A minibinder against L-2,4-diaminobutyric acid acetyltransferase

The surface covered by the binder in this study consisted of one face of a helix, the edges of neighboring strands and several loops. It combined hydrophobic side chains with exposed backbone, serines, lysines and arginines. It belonged to L-2,4-diaminobutyric acid acetyltransferase from Halalkalibacterium halodurans, and the binder was an acidic, helical protein of 92 residues. Nothing was measured at the bench, and all structures and outcomes were computed predictions.

Target sequence: MQVQCNEKAFKGGFIINSQIATAPPKTLDTTITIGKPTVEDGAAMWELVNKSTLDTNSPYKYIMMCEYFAETCVVAKENERLVGFVTAFIPPEHQDVIFVWQIGVDSSQRGKGLASKLLQELISRDICSNVNYVEATVTPSNKASQALFQKLAREYNTQCEVSECFSEDLFPGDDHEAELTFRIGPLHP

Starting binder sequence: NDEDDLDELIDRLLEVLRQIAERHGLDDEIQQEMIARARAALRAANGDLAEVVFDILMEFFFDDPEDTFNAMFEELMDALDGMQDDDDDADQ

Modelled complex:
């Protein structure tokens, strides 16, 4: 039994745990699988978003994305638990664009580059074969998302163009920043 | 020599990262993992070392609260500005 069961067996300068039977050998990989969502994944996406924010997003939004937009959405699972996702769609008026709506990554996935891997999986999808630009709207205060999309542009040896998309005046109330469009492309070699 | 200068710069960047992570309460295990990843990425880099450090920060803190990530980002920016004055002569 390892310290996880018996506190910190590793900290004790180890050879054999004395208090409880040994932990079994780790025969299971903690491999992350990445693929398309099913409609059942919508609740888990909602839960992931609400762990780290005060947002009141409806679960309906995520369930609908998983049902009707599965081909342009991505989930990552570790031992069947959802640990990351992308929701996205191809705008009807801009068929060469994949618009990324949200990215969520569980804090257990620190340092694994999962957000970048999710975007790479999305771009590689057959439905994205004619996509030449990734677009997202990002607020000026969201430095992490800005950094993610700037890194994506470097990964594809391409440009990251930033322009104002949704001014503050479009949002009811007074507490929403303007949204900037981050446009990454061309994605072609 | 240039290799010793690069190693010194990497060590300074890693110390900046470590101090930021410690001030923001990152536990020791995650801090050690971040430093190891950053060191490997910096030694393998063919480009801007500051970009590598920012990429590492994003990889470890992407889903943290926005104000927490922004504070770390600003601290790194400020520290890099101070180091740039010291390193301008290395580019001759």
């Amino acid at each position: 039994m390892q310290v996880q069961c018996n506190e910190k067996a590793f900290k004790g300068g180890f050879i054999i745990n004395s208090q409880i039977a040994t932990a079994p050998p780790k025969t299971l990989d903690t491999t992350i699988t990445i693929g398309k969502p099913t409609v059942e994944d919508g609740a888990a996406m909602w839960e992931l978003v609400n762990k780290s924010t005060l947002d009141t997003n409806s679960p309906y939004k995520y369930i609908m994305m998983c049902e009707y937009f599965a081909e342009t959405c991505v989930v990552a699972k570790e031992n069947e638990r959802l640990v990351g996702f992308v929701t996205a769609f191809i705008p009807p008026e801009h068929q060469d664009v994949i618009f990324v709506w949200q990215i969520g990554v569980d804090s257990s996935q620190r340092g694994k580059g999962l957000a970048s891997k999710l975007l790479q999986e999305l771009i590689s999808r057959d439905i994205c074969s004619n996509v030449n630009y990734v677009e997202a709207t990002v607020t000026p205060s969201n430095k992490a998302s800005q950094a993610l999309f700037q890194k994506l542009a470097r990964e594809y040896n391409t440009q990251c163009e930033v322009s104002e998309c949704f001014s503050e005046d479009l949002f009811p109330g007074d507490d929403h920043e303007a949204e900037l469009t981050f446009r990454i492309g061309p994605l072609h070699p | 020599n240039d290799e010793d200068d690069l190693d010194e710069l990497i060590d300074r960047l890693l110390e900046v990262l470590r101090q930021i992570a410690e001030r923001h309460g990152l536990d020791d295990e995650i801090q050690q993992e971040m430093i190891a990843r950053a060191r490997a990425a910096l030694r393998a880099a063919n480009g801007d070392l500051a970009e590598v450090v920012f990429d590492i920060l994003m990889e470890f803190f992407f889903d943290d609260p926005e104000d927490t990530f922004n504070a770390m980002f600003e601290e790194l920016m400020d520290a890099l500005d101070g180091m740039q004055d010291d390193d301008d002569d290395a580019d001759q």

In the starting model, the binder's third helix carried Glu51, Asp55, Met58, Glu59 and Phe60 across the target, from Arg154 on the helix to the loop containing Arg110 and Gly111. The following binder loop placed Phe62 among hydrophobic target residues and paired Asp64 with Arg110, while the fourth helix lay along target residues Ser141 to Ala144. The starting design served as the first lead, and each new design was made from the current lead and compared with it.

The first design, I30S/F62I, was strongly disfavored by the calculation. Binder Ile30, in the second helix, had rested against target Arg110, and Phe62 had lain among Ile103, Val105, Ala144 and Leu148. No reliable complex was obtained, so the new contacts were unknown. Isoleucine is hydrophobic but shorter than phenylalanine and branched near the backbone, so it may have filled that site poorly, although the serine could also have contributed.

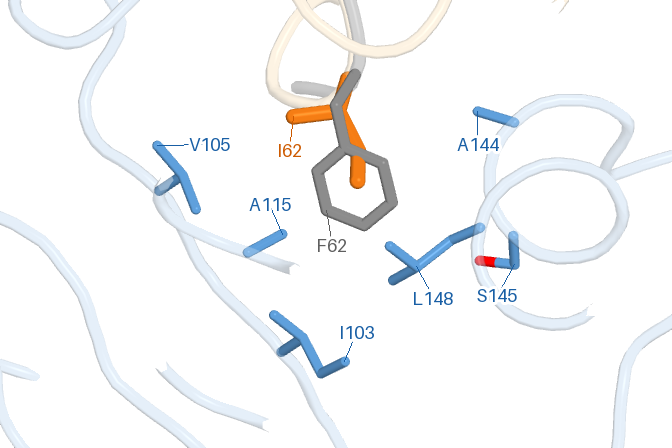
F62I is shown beside target Ile103, Val105, Ala144 and Leu148, with the old side chain gray, the new one orange and target residues blue. Here and below, any dashes link polar atoms that lie close in one sampled model; the text follows the consensus of the predictions, so the two can differ.

With D55N/M58A, the binder was predicted to bind far more weakly, and its placement became uncertain. Binder Asp55 had touched target Lys151 and formed a salt bridge with Arg154, while Met58 had covered Ala147 and Leu148. Asparagine lacks the charge and alanine lacks the reach, so the design plausibly gave up an ionic and a hydrophobic contact together.

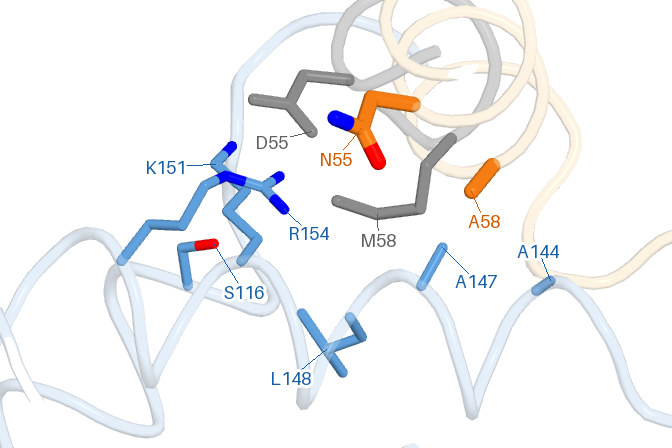
D55N and M58A are shown with target Ala147, Leu148, Lys151 and Arg154.

F60I/E66I underperformed by a wide margin in silico. Binder Phe60 had lain against target Arg110 and Gly111, with its backbone hydrogen-bonded to the arginine, and Glu66 had hydrogen-bonded to Ser141 and the backbone of Asn142. The model offered no dependable arrangement for the variant. A flat ring can lie along an arginine in a way that isoleucine cannot, which was one possible explanation, but the two changes could not be separated.

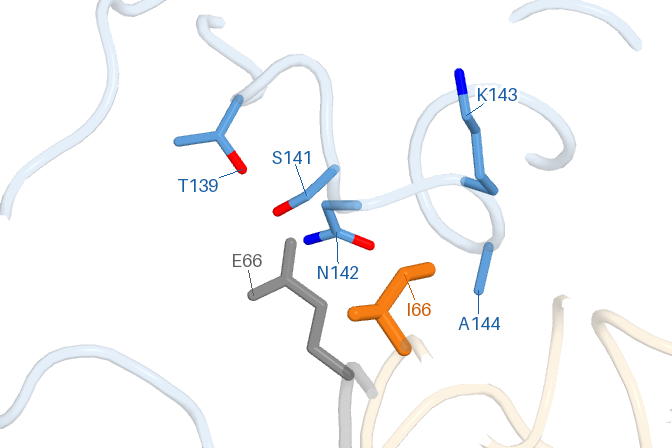
E66I is shown near target Thr139, Ser141 and Asn142.

The pair F61A/D63F was predicted to be highly damaging. Binder Phe61 had only grazed target Arg110, and alanine made no consistent contact. The new Phe63 lay against Ser107 and Arg110, whereas Asp63 had touched Val105. The binder shifted, losing the hydrogen bond from the Phe60 backbone to Arg110 and the packing of Glu66 on Ser141. The new ring may have displaced the loop, or the old ring may have supported the binder's own fold.

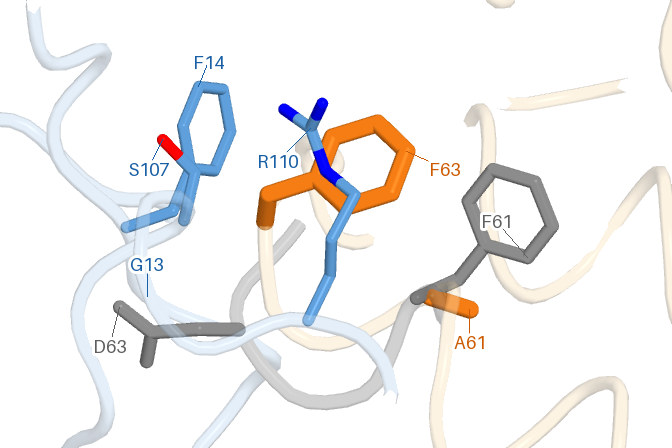
F61A and D63F are shown with target Ser107 and Arg110, with the old binder laid onto the new pose.

I30W/D55W was expected to be a much weaker binder. Tryptophans replaced binder Ile30, beside target Arg110, and Asp55, beside Lys151 and Arg154, and no credible binding mode emerged. Tryptophan can stack on basic side chains, but it cannot preserve a salt bridge, and its bulk may have been hard to accommodate at either position.

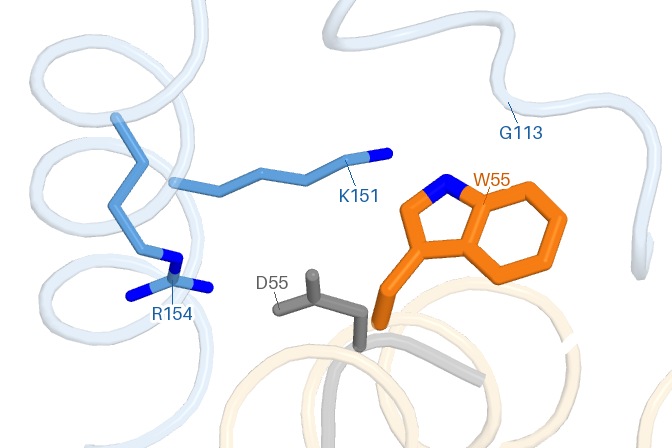
D55W is shown with target Lys151 and Arg154, with the variant laid onto the earlier design's pose.

The calculation also heavily disfavored M58F/E66L, for which it found no trustworthy complex. Binder Met58 had presented a flexible chain to target Ala147 and Leu148, and a rigid ring may have been too large for that space. Leucine at position 66 could not make the glutamate's hydrogen bonds to Ser141 and Asn142, though whether those mattered was not established by this pair.

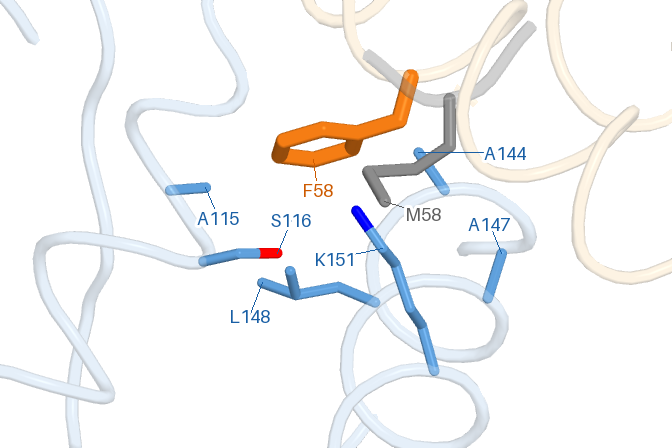
M58F is shown near target Ala147, Leu148 and Lys151, with the variant laid onto the earlier design's pose.

For E51N/F62V, the prediction was far weaker binding, without a well-defined position on the target. The first change removed the charge with which binder Glu51 had paired with target Arg154. The second put a small branched residue where Phe62 had reached Ile103, Val105, Ala144 and Leu148. Both designs that shortened Phe62 had now fared badly, which suggested a need for a large side chain there.

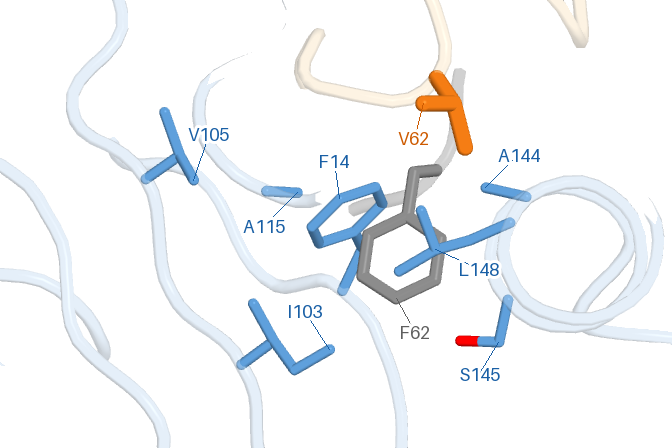
F62V is shown among target Ile103, Val105, Ala144 and Leu148.

E66Y/F69M underperformed severely in silico. Both changes lay in the binder's fourth helix, where Glu66 had met target Ser141 and Asn142, and Phe69 had covered Lys143 and Ala144. The complex could not be modelled with confidence. Tyrosine may have crowded the target loop, or methionine may have been a poor substitute for the broad face of the ring.

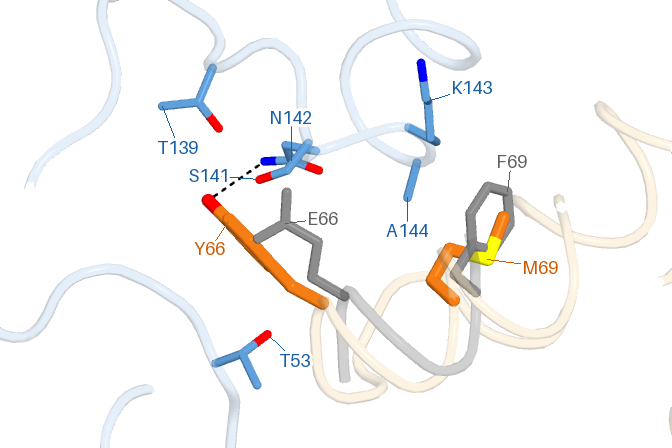
E66Y and F69M are shown with target Ser141, Asn142, Lys143 and Ala144.

M58I/D63Q was predicted to bind more tightly and became the current lead. Binder Ile58 kept the methionine's contacts with target Ala147 and Leu148 and added Lys151. Gln63 still touched Val105 but also reached Asp106, Ser107 and Arg110, and nearby Glu59 came to rest against Gly111. Isoleucine apparently suited the helix surface, while the longer, neutral glutamine could follow a polar loop without bringing a negative charge toward Asp106. Either change, or both, could have produced the gain.

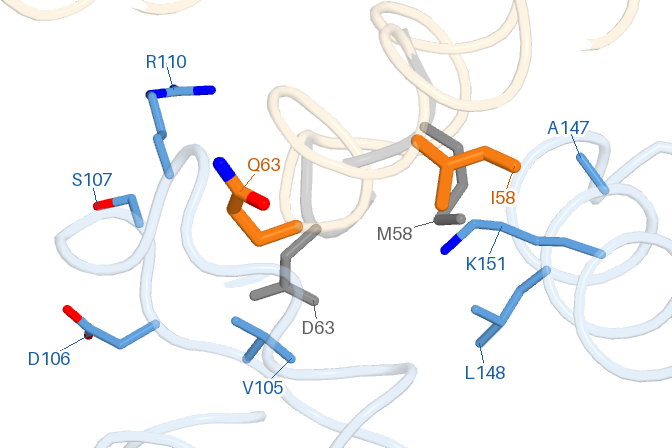
M58I and D63Q are shown with target Val105, Asp106, Ser107, Arg110, Ala147, Leu148 and Lys151.

Made from this lead, I58P/E59R was predicted to be very damaging. Binder Pro58 touched only target Ala147, giving up Leu148 and Lys151. Arg59 kept the glutamate's contacts with Gly111 and Gly113 and added a hydrogen bond to the Gly111 backbone, but lay near the like charge of Lys151. The binder moved, and although Phe54 reached target Gln150, Glu51 no longer packed against Arg154 and Asp55 switched its salt bridge from Arg154 to Lys151. Proline, which lacks a backbone amide hydrogen, may have distorted the third helix as well as reducing its packing.

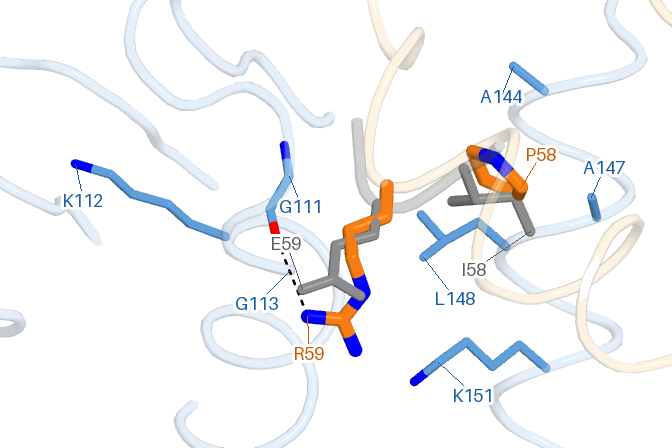
I58P and E59R are shown with target Gly111, Gly113, Ala147, Leu148 and Lys151.

E51N/E66A was predicted to be tolerated, performing about as well as the current lead, which was retained. Binder Asn51 still touched target Arg154 but made no salt bridge. Ala66 lost the contacts with Ser141 and Asn142, and also removed a negative charge near target Glu177, which may have offset the loss. Neither glutamate appeared essential in this background. That pointed toward F62V as the likelier fault in E51N/F62V, and suggested that the earlier losses involving position 66 arose from bulk or from the accompanying changes.

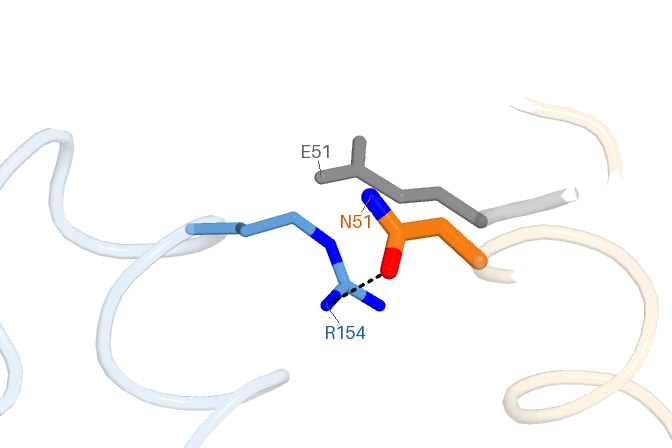
E51N is shown beside target Arg154.

P65K/N70R was expected to be a far weaker binder, and the model could not place it reliably. Binder Pro65, just before the fourth helix, had only brushed target Thr53, while Asn70 had hydrogen-bonded to the Ser141 backbone and touched Lys143. Replacing proline may have loosened the loop, and arginine would have put a positive charge near Lys143.

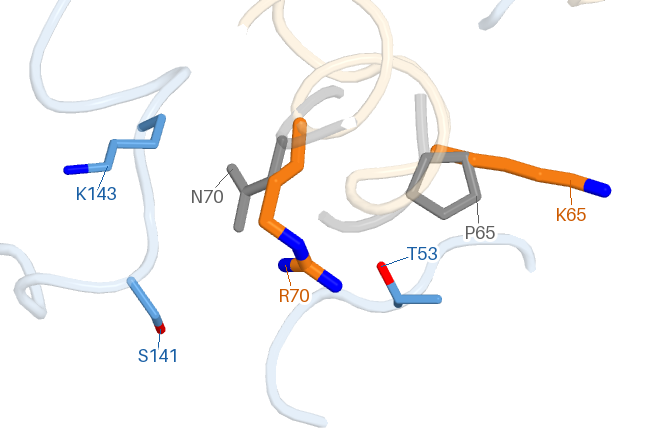
P65K and N70R are shown with target Thr53, Ser141 and Lys143, with the variant laid onto the earlier design's pose.

The calculation favored E59R/F60Y, which became the current lead. Binder Arg59 preserved the backbone-to-backbone hydrogen bond with target Gly111 and the packing on Gly111 and Gly113. It also added a hydrogen bond to the Gly111 backbone, while binder Arg37 lost its own bond there. Tyr60 made the same contacts with Arg110 and Gly111 as phenylalanine had, so these did not reveal any benefit from its hydroxyl. Arginine is a good donor to exposed carbonyls, but the gain could not be assigned to it alone. Its presence here did suggest that proline had been the main liability in I58P/E59R.

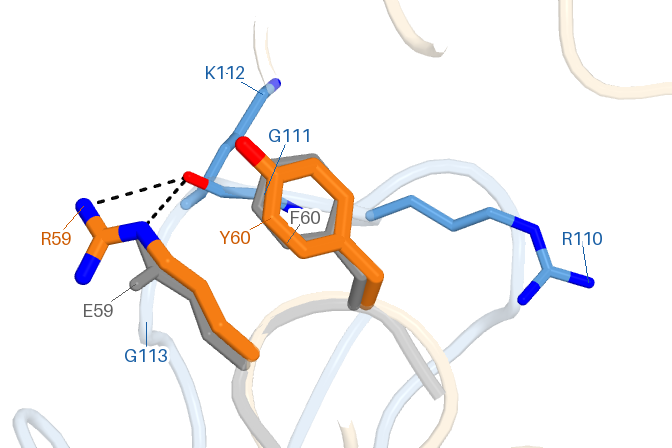
E59R and F60Y are shown with target Arg110, Gly111, Lys112 and Gly113.

I30H/I56V was strongly disfavored by the calculation and yielded no convincing complex. Neither binder Ile30 nor Ile56 had touched the target consistently in the current lead, so interface contacts did not explain the result. The two isoleucines may have helped hold the second and third helices in place.

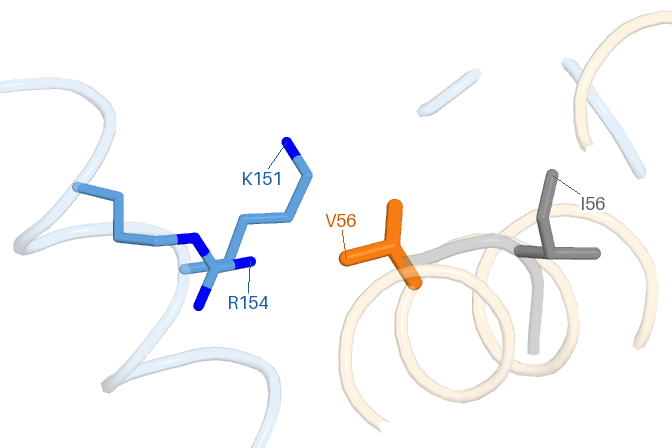
I56V is shown with target Lys151 and Arg154, with the variant laid onto the earlier design's pose.

L26Q/Q63H was predicted to bind much more weakly. Binder Leu26, in a loop, had leaned on target Arg110, and glutamine did not maintain that contact. His63 kept Val105 but lost the contacts that Gln63 had made with Ser107 and Arg110, and the binder shifted. Both changes withdrew packing from the same arginine, a plausible reason for the loss.

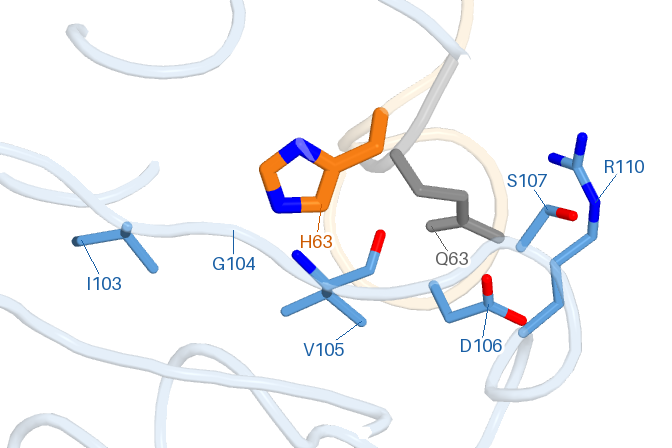
Q63H is shown with target Val105, Asp106, Ser107 and Arg110.

The best design overall was therefore the one carrying M58I/E59R/F60Y/D63Q. It far outperformed the starting binder in silico, and its interface was predicted with confidence.

Final binder sequence: NDEDDLDELIDRLLEVLRQIAERHGLDDEIQQEMIARARAALRAANGDLAEVVFDILIRYFFQDPEDTFNAMFEELMDALDGMQDDDDDADQ

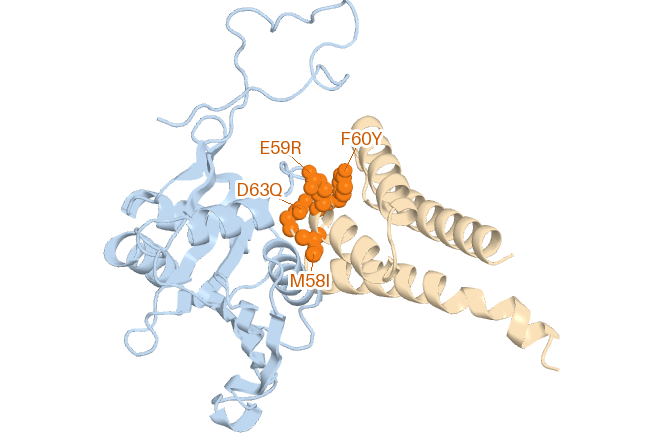
The final complex is shown with the target pale blue, the binder pale orange and the side chains that differ from the start as orange spheres.

Because changes were always made in pairs, preferences at single positions remained inferences. The predictions favored a hydrophobic center, with binder Phe62 against target Ile103, Ala115, Ala144 and Leu148, and a medium-sized aliphatic residue such as Ile58 on Ala147, Leu148 and Lys151. At the target's Arg110 loop, they favored an aromatic residue at binder position 60, a long neutral polar residue such as Gln63, and Arg59 donating to the Gly111 backbone, with Leu26 and Asp64 also meeting Arg110. Every lead kept Asp55 paired with target Arg154, and Phe69 and Asn70 beside Lys143, whereas the glutamates at 51 and 66 could be replaced together at little computed cost. The predictions argued against shortening Phe62, placing alanine, phenylalanine or proline at 58, putting rings at 63 or bulky hydrophobic residues at 66, and disturbing residues such as Ile30, Ile56, Phe61 and Pro65 that may have shaped the binder while making little contact with the target.